# Minibinder edits at the surface of a bacterial PTS EIIA domain

Target, a bacterial PTS EIIA type-2 domain-containing protein: MKLYELLSESGFIVDLKSKKKNEILKNMVSLLAKKNDFDEEEVLNGIMTRESIMSTGLGQGVAIPHTKAKSAKKVIVGFARFKNGIDFDAIDGEPVHLVFMVIVPQDATMSQIKILARISRLLKHNYIRERLKTQKTKEEILGFIMEEEERHLPH

Starting design, a 68-residue minibinder: MKIKEIKKEAKKHMKRFEKDLEEAVEIIIEMGDEDNIPYDLRLFRIMMFDLLEDFKEEQKEAIKKAKK

The two are predicted to dock like this:
Amino acid sequence: MKLYELLSESGFIVDLKSKKKNEILKNMVSLLAKKNDFDEEEVLNGIMTRESIMSTGLGQGVAIPHTKAKSAKKVIVGFARFKNGIDFDAIDGEPVHLVFMVIVPQDATMSQIKILARISRLLKHNYIRERLKTQKTKEEILGFIMEEEERHLPH
Amino acid sequence: MKIKEIKKEAKKHMKRFEKDLEEAVEIIIEMGDEDNIPYDLRLFRIMMFDLLEDFKEEQKEAIKKAKK
């Protein structure tokens, strides 16, 4: 399952004004719930609970907050970015600029693992992280993700 | 729920955890590269916490059933 397809079909958020981690996570869930059929309270609770165990701030300015939810019927991915960086308690201690939120059905352990790996593999490349911060439109961001996903993750 | 059934459930959850862990390791190996090993290890650590939480939730459900 391709990252650009998931972003195109189910969730695309982009620039948020919130600066606090918990407010950002709440706003992302709320915005995704407007486009997708899931229980907002269940998903927010799942995201917050998972984050409380150990931060999903992967490092190098990237975070991948995620949860499984019984009310989710498919994999949903949302993308938000933060020009000045936010304190996400990332594992490497650095500010986070790029947040990919992943919501999967309750029984989709392998789908969760695979999409997190795909996101993380793509964002491993510095030039990709830098371009995502500066792209101006949804169409430019999705087109860039599609091209880079095909280049680096041909499956 | 009888003790034999509880033990059988526990073994089933252990086998699922082991299988999921092995698959996560294979995915990291397949998708990893030599240029940023610390990054790959951070991702693996995130996945390990996911799998452990799945196991804990299954154990909580098994305990709950045993009390009925």

The site includes the target's helical residues R50 and I53, loop residues M54 to Q60 and I91, strand residues I64, H66 and K68, and a largely helical stretch from T109 to R129. The binder meets it with two helices and their connecting loop. Structures and outcomes here come from computation, and none is measured. Each trial edits the running best, initially the starting design, and is compared with it.

## Helix 2 and the flanking contacts

Trial 1 makes Y39Q, L43R and E53D. The binder's Y39 lies against target L58, Q60, S120 and K124, its L43 against target A117 and S120, and its E53 against target I53. The result is a large predicted loss, with no reliable bound structure. Burying arginine's charge in place of leucine is a plausible but untested cause.

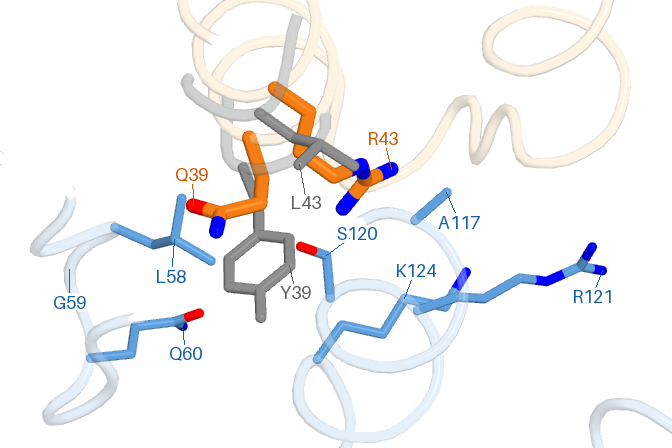
Y39Q and L43R near target L58, Q60, A117 and S120, with old side chains gray, new ones orange and target residues blue. Each close-up shows one of several predicted models, with close polar atoms joined by dashes; a bond that most other predictions lack is treated as absent in the text.

Trial 2 combines E23V, D33Y and D50W. Binder E23 touches target M110, D33 forms salt bridges with target R121 and K124, and D50 pairs with target R50 and hydrogen bonds to H66. The variant is predicted to bind far worse and cannot be placed with confidence. Removing acids that face basic residues probably contributes.

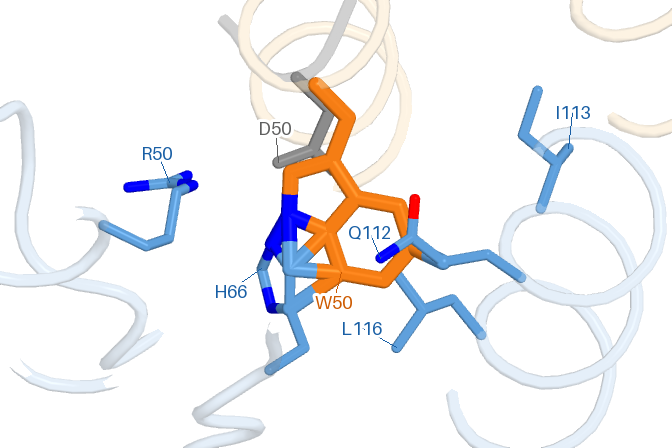
D50W near target R50, H66 and I113.

Trial 3 makes M31W, D40Y and F49I. Binder M31 rests on target A117 and R121, D40 pairs with target K124, and F49 covers target I53 and M54. Predicted binding is about unchanged. The new side chains keep similar partners, with tyrosine hydrogen bonding to target K124 and isoleucine also reaching target R50. The edits are not kept.

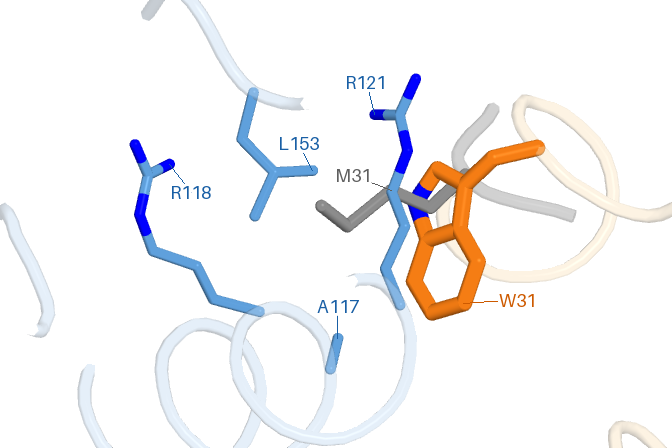
M31W near target A117, R118 and R121.

Trial 4 tests D20S alone, where the helix 1 aspartate sits against target M110. It gives a predicted loss. Serine only grazes target T109, M110 and I113, so lost contact or lost charge may be responsible.

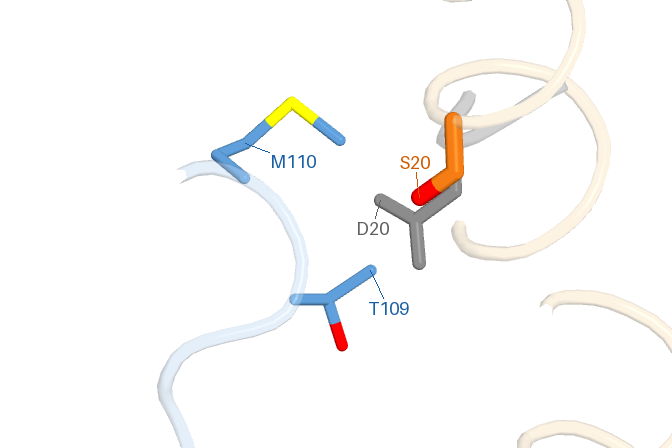
D20S near target T109 and M110.

Trial 5 makes F49H, D50R and L51S. Binder F49 covers target I53 and M54, D50 engages target R50 and H66, and L51 brushes target T109 and I113. A large predicted loss follows, and no dependable complex emerges. Replacing a salt bridge with two facing arginines is a likely contributor.

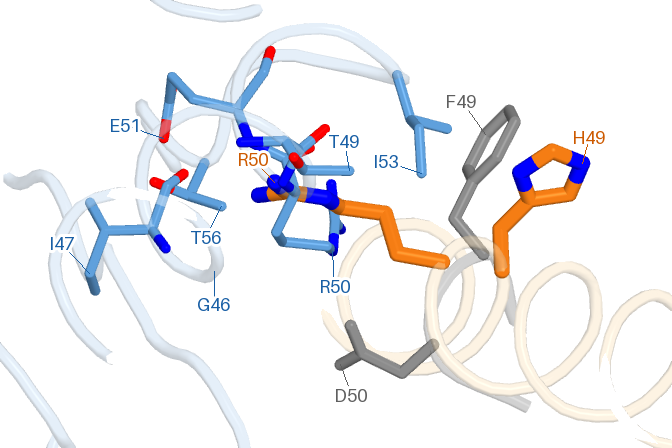
D50R and F49H, laid onto the earlier design's pose, near target R50, I53 and T56.

Trial 6 tests F49V alone, over target I53 and M54. The variant is predicted to bind better and becomes the running best. Valine keeps both contacts and adds target R50, while binder I46 gains target M54. Removing the ring may let helix 2 settle more snugly.

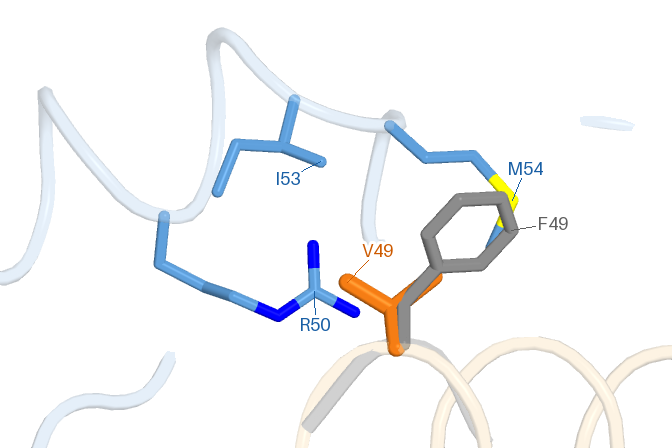
F49V near target R50, I53 and M54.

## The connecting loop and both helices

Trial 7 makes A24Y, Y39Q and D54Q. Binder A24 skims target I113, Y39 spans target L58, Q60, S120 and K124, and D54 forms a salt bridge with target K68 and a hydrogen bond with T109. The outcome is a predicted loss. Both glutamines form hydrogen bonds and the new tyrosine meets target I113, but binder D20 leaves target M110. Added bulk at 24 may displace helix 1.

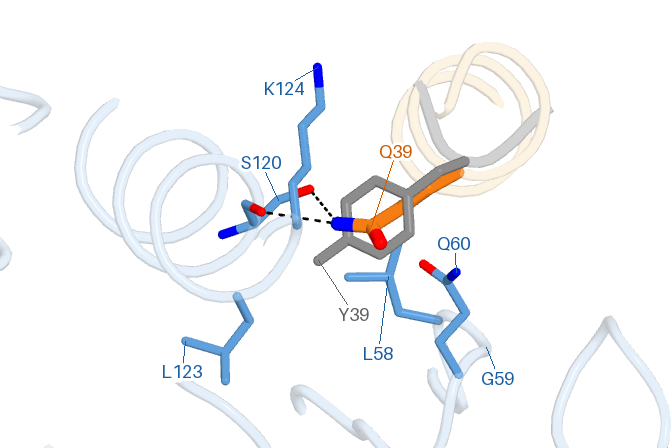
Y39Q near target L58, Q60, S120 and K124.

Trial 8 makes D35E, Y39L and D54K. Binder D35 has no lasting contact, while Y39 and D54 have the partners just described. This set yields a predicted gain and is carried forward. E35 hydrogen bonds to target H125 and, through a backbone contact, K124. Binder N36 also engages target K124, and E23 pairs with target K114. Leucine stays on target L58, S120 and K124. These contacts may outweigh the lost salt bridge to target K68, though no edit can be credited alone.

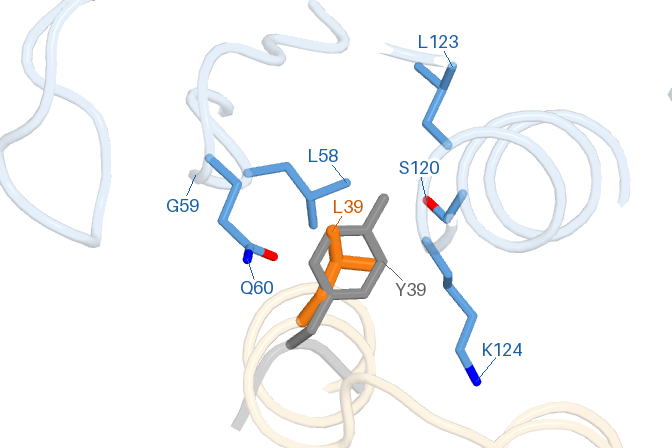
Y39L near target L58, S120 and K124.

Trial 9 makes R42Y, L43N and M47V. Binder R42 hydrogen bonds to the backbone of target L58 and touches I91, L43 contacts target L116, A117 and S120, and M47 contacts target I113 and A117. The design is predicted to bind worse. Tyrosine lacks the hydrogen bond, asparagine leaves target L116 and A117, and valine reaches only target I113. Thinner nonpolar coverage of this target helix may explain the loss.

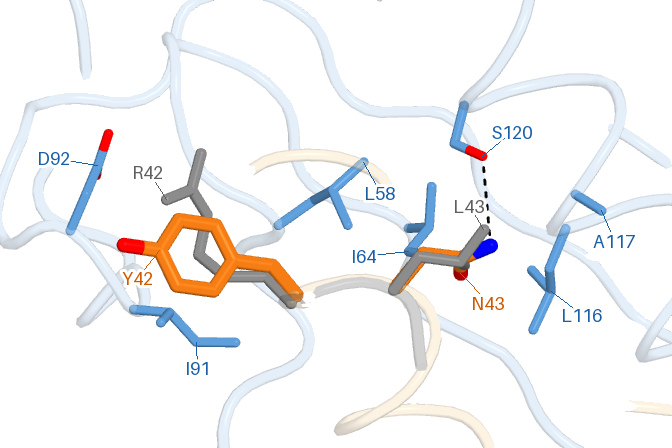
L43N and R42Y near target L58, I91, L116 and A117.

Trial 10 makes D20M, M31W and L43V. Binder D20 touches target M110, M31 lies along target A117, S120 and R121, and L43 contacts target L116, A117 and S120. The predicted loss is large. Methionine and tryptophan keep the packing partners, but valine loses target L116 and A117, and binder I46 loses target I91. Since M31W appeared in a neutral trial, the shorter residue at 43 and the missing acid at 20 are likelier causes.

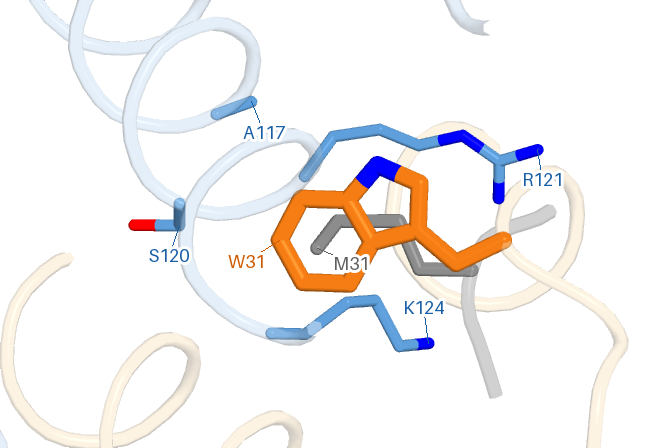
M31W near target A117, S120, R121 and K124.

## The far end of helix 2

Trial 11 tests K54A, where lysine lies against target T109. Predicted binding holds steady, and the edit is not kept. Alanine makes the same contact, suggesting that lysine's length and charge add little.

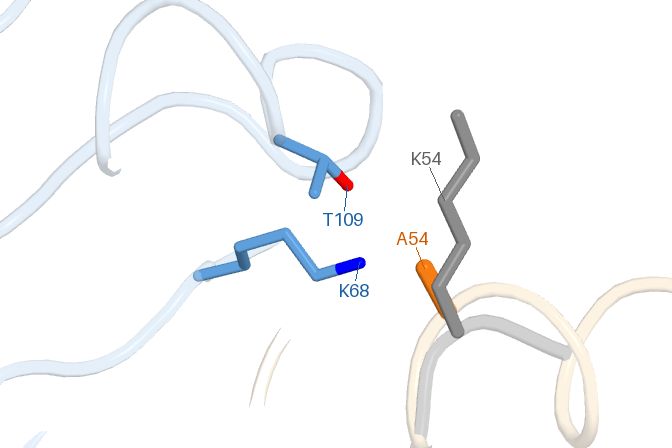
K54A near target K68 and T109.

Trial 12 tests E53L, at a glutamate resting on target I53. There is no clear predicted change, so glutamate stays. Leucine takes over the contact while binder V49 loses its own with target I53, perhaps an even exchange.

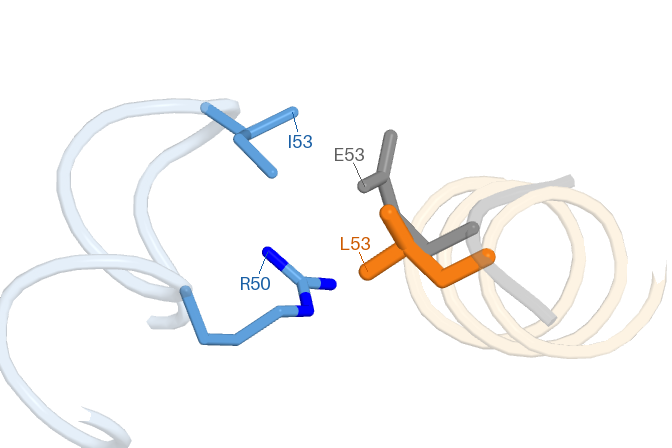
E53L near target R50 and I53.

## The rim and center of the interface

Trial 13 makes A24G, E34R, E35D and D50E. Binder A24 grazes target M110, E34 grazes target R121 and K124, E35 bonds to target K124 and H125, and D50 to target R50 and H66. The variant is predicted to bind far worse. E50 keeps its salt bridge and hydrogen bond, but the loop now reaches target E150, H152 and L153, and binder residues 31 and 35 lose their backbone bonds with target K124. A shifted loop, or a helix loosened by glycine, could be responsible.

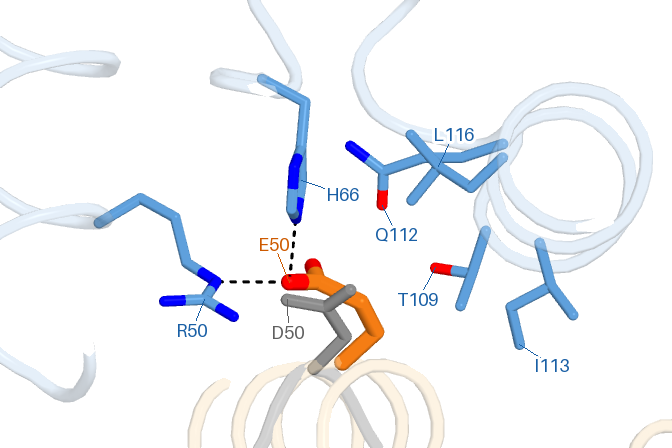
D50E near target R50, H66 and Q112.

Trial 14 makes H13N, D20E, L39M and V49S. Binder H13 has no persistent contact, D20 touches target M110, L39 touches target L58, S120 and K124, and V49 touches target R50, I53 and M54. A predicted gain makes this the running best. Methionine contacts target L58, Q60 and K124, binder R42 adds a hydrogen bond to target Q60, and L43 reaches target L58. N13 remains out of contact, E20 touches only lightly, and S49 keeps just target M54. A closer fit around target L58 and Q60 may underlie the gain.

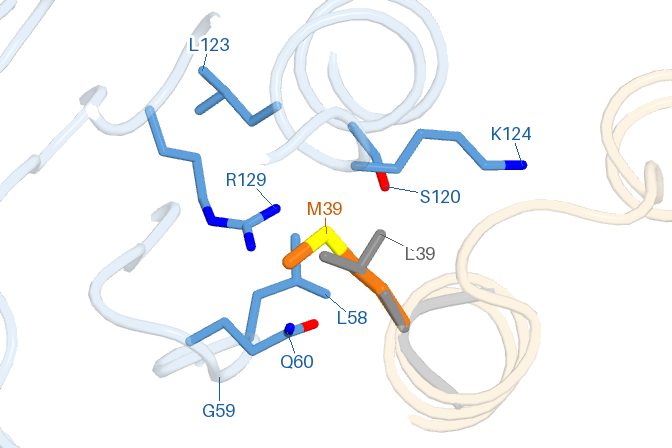
L39M near target L58, Q60 and K124.

Trial 15 makes E20S, I29K and S49V. Binder E20 brushes target T109 and M110, I29 has no regular partner, and S49 touches target M54. The set brings a large predicted loss. S20 meets target M110 and valine regains target R50 and I53, while binder M47 and D50 lose packing on target A117 and R50, respectively. These modest shifts do not explain the size of the loss.

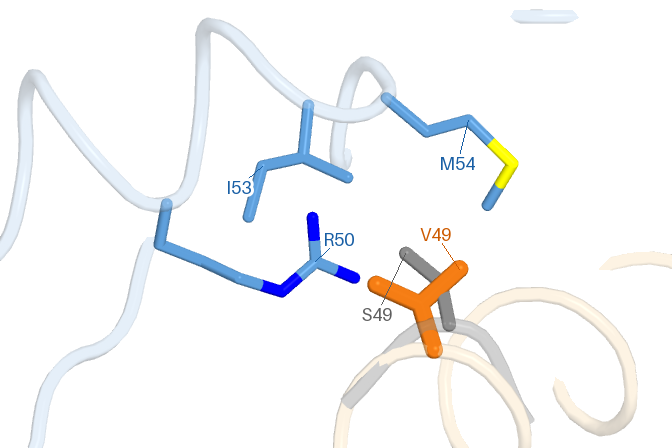
S49V near target R50, I53 and M54.

Trial 16 makes I27F, N36E, I46T and K54Q. Binder I27 skims the target helix from M110 to A117, N36 bonds to target Q60 and K124, I46 nestles among target T56, L58, I64 and I91, and K54 touches target T109. Predicted binding is far worse, with no trustworthy pose. Small, polar threonine probably fills the largely nonpolar pocket poorly, although the other edits may contribute.

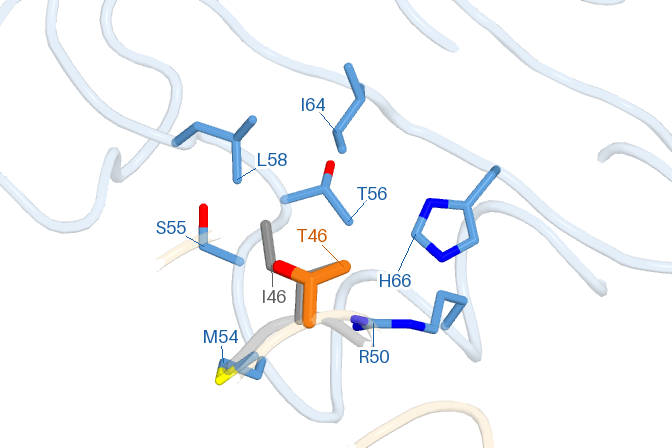
I46T near target T56, L58 and I64.

Trial 17 tests E20S alone, beside target T109 and M110. It produces a predicted loss. Serine barely reaches target M110, and binder I46, S49 and D50 lose contacts with target R50 or M54. With trial 4, this suggests that an acid here helps seat the binder, though no salt bridge accounts for it.

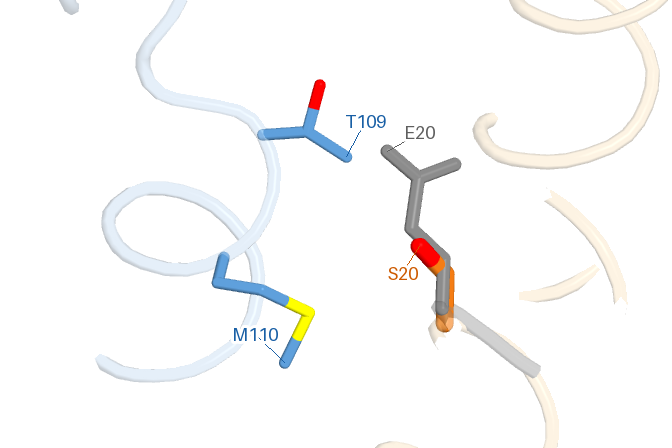
E20S near target T109 and M110.

Trial 18 tests E53L on the current running best, where glutamate still touches target I53. The variant is predicted to bind about as well and is not kept. Leucine makes the same contact, so extra hydrophobicity seems to offer little here.

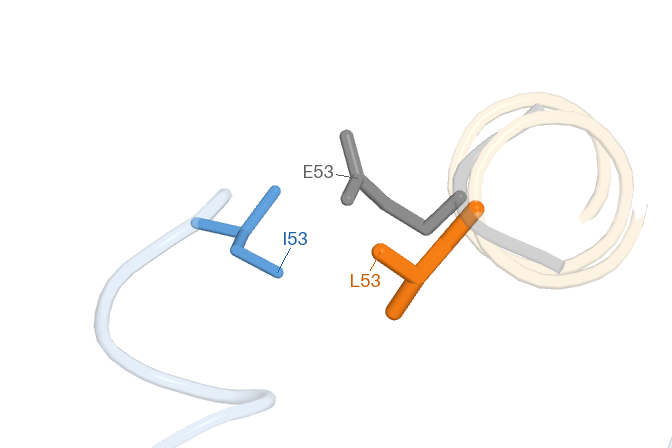
E53L near target I53.

Trial 19 makes R42Q, M47L and S49V. Binder R42 hydrogen bonds to target L58 and Q60, M47 contacts target I113 and A117, and S49 touches target M54. Predicted binding stays level, and the running best stands. Glutamine bonds to the backbone of target G57, leucine covers target I113 and L116, and valine adds target R50 and I53. These may offset the contacts given up. The result also hints that valine was not the main problem in trial 15.

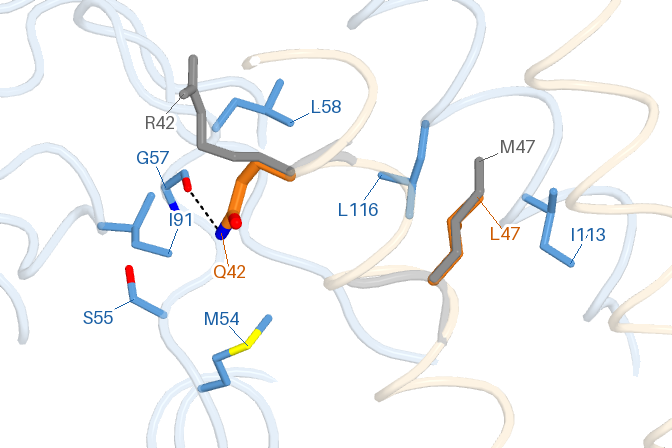
R42Q and M47L near target G57, L58, I113 and L116.

## The overall best and the target's preferences

The overall best comes from trial 14: MKIKEIKKEAKKNMKRFEKELEEAVEIIIEMGDEENIPMDLRLFRIMMSDLLEKFKEEQKEAIKKAKK

It carries H13N, D20E, D35E, Y39M, F49S and D54K, has a confidently modelled interface, and is predicted to bind far better than the starting design.

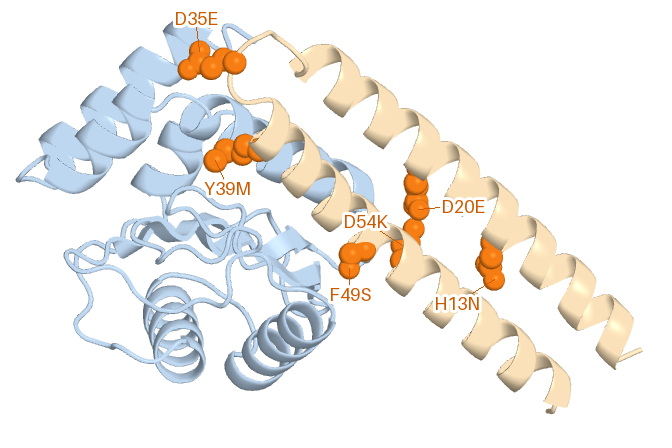
The final complex, with the target pale blue, the binder pale orange and side chains that differ from the start as orange spheres.

The predictions favor a nonpolar center on helix 2: binder L43 and M47 against the target helix from I113 to S120, and I46 among target T56, L58, I64 and I91. Around it they favor methionine or leucine at binder 39 over target L58, binder D50 facing target R50 and H66, and a polar loop, with D33, E35 and N36, engaging target K124 and H125. These preferences rest on contacts and combined edits.

Single edits give firmer evidence. The predictions favor an acid over serine at binder 20 and valine over phenylalanine at 49, where serine also fits the best design. Position 53 accepts glutamate or leucine, and 54 accepts lysine or alanine. The changes to avoid, each seen only within combinations giving predicted losses, are shorter or polar residues at 43 and 46 and a bulky or positive residue at 50.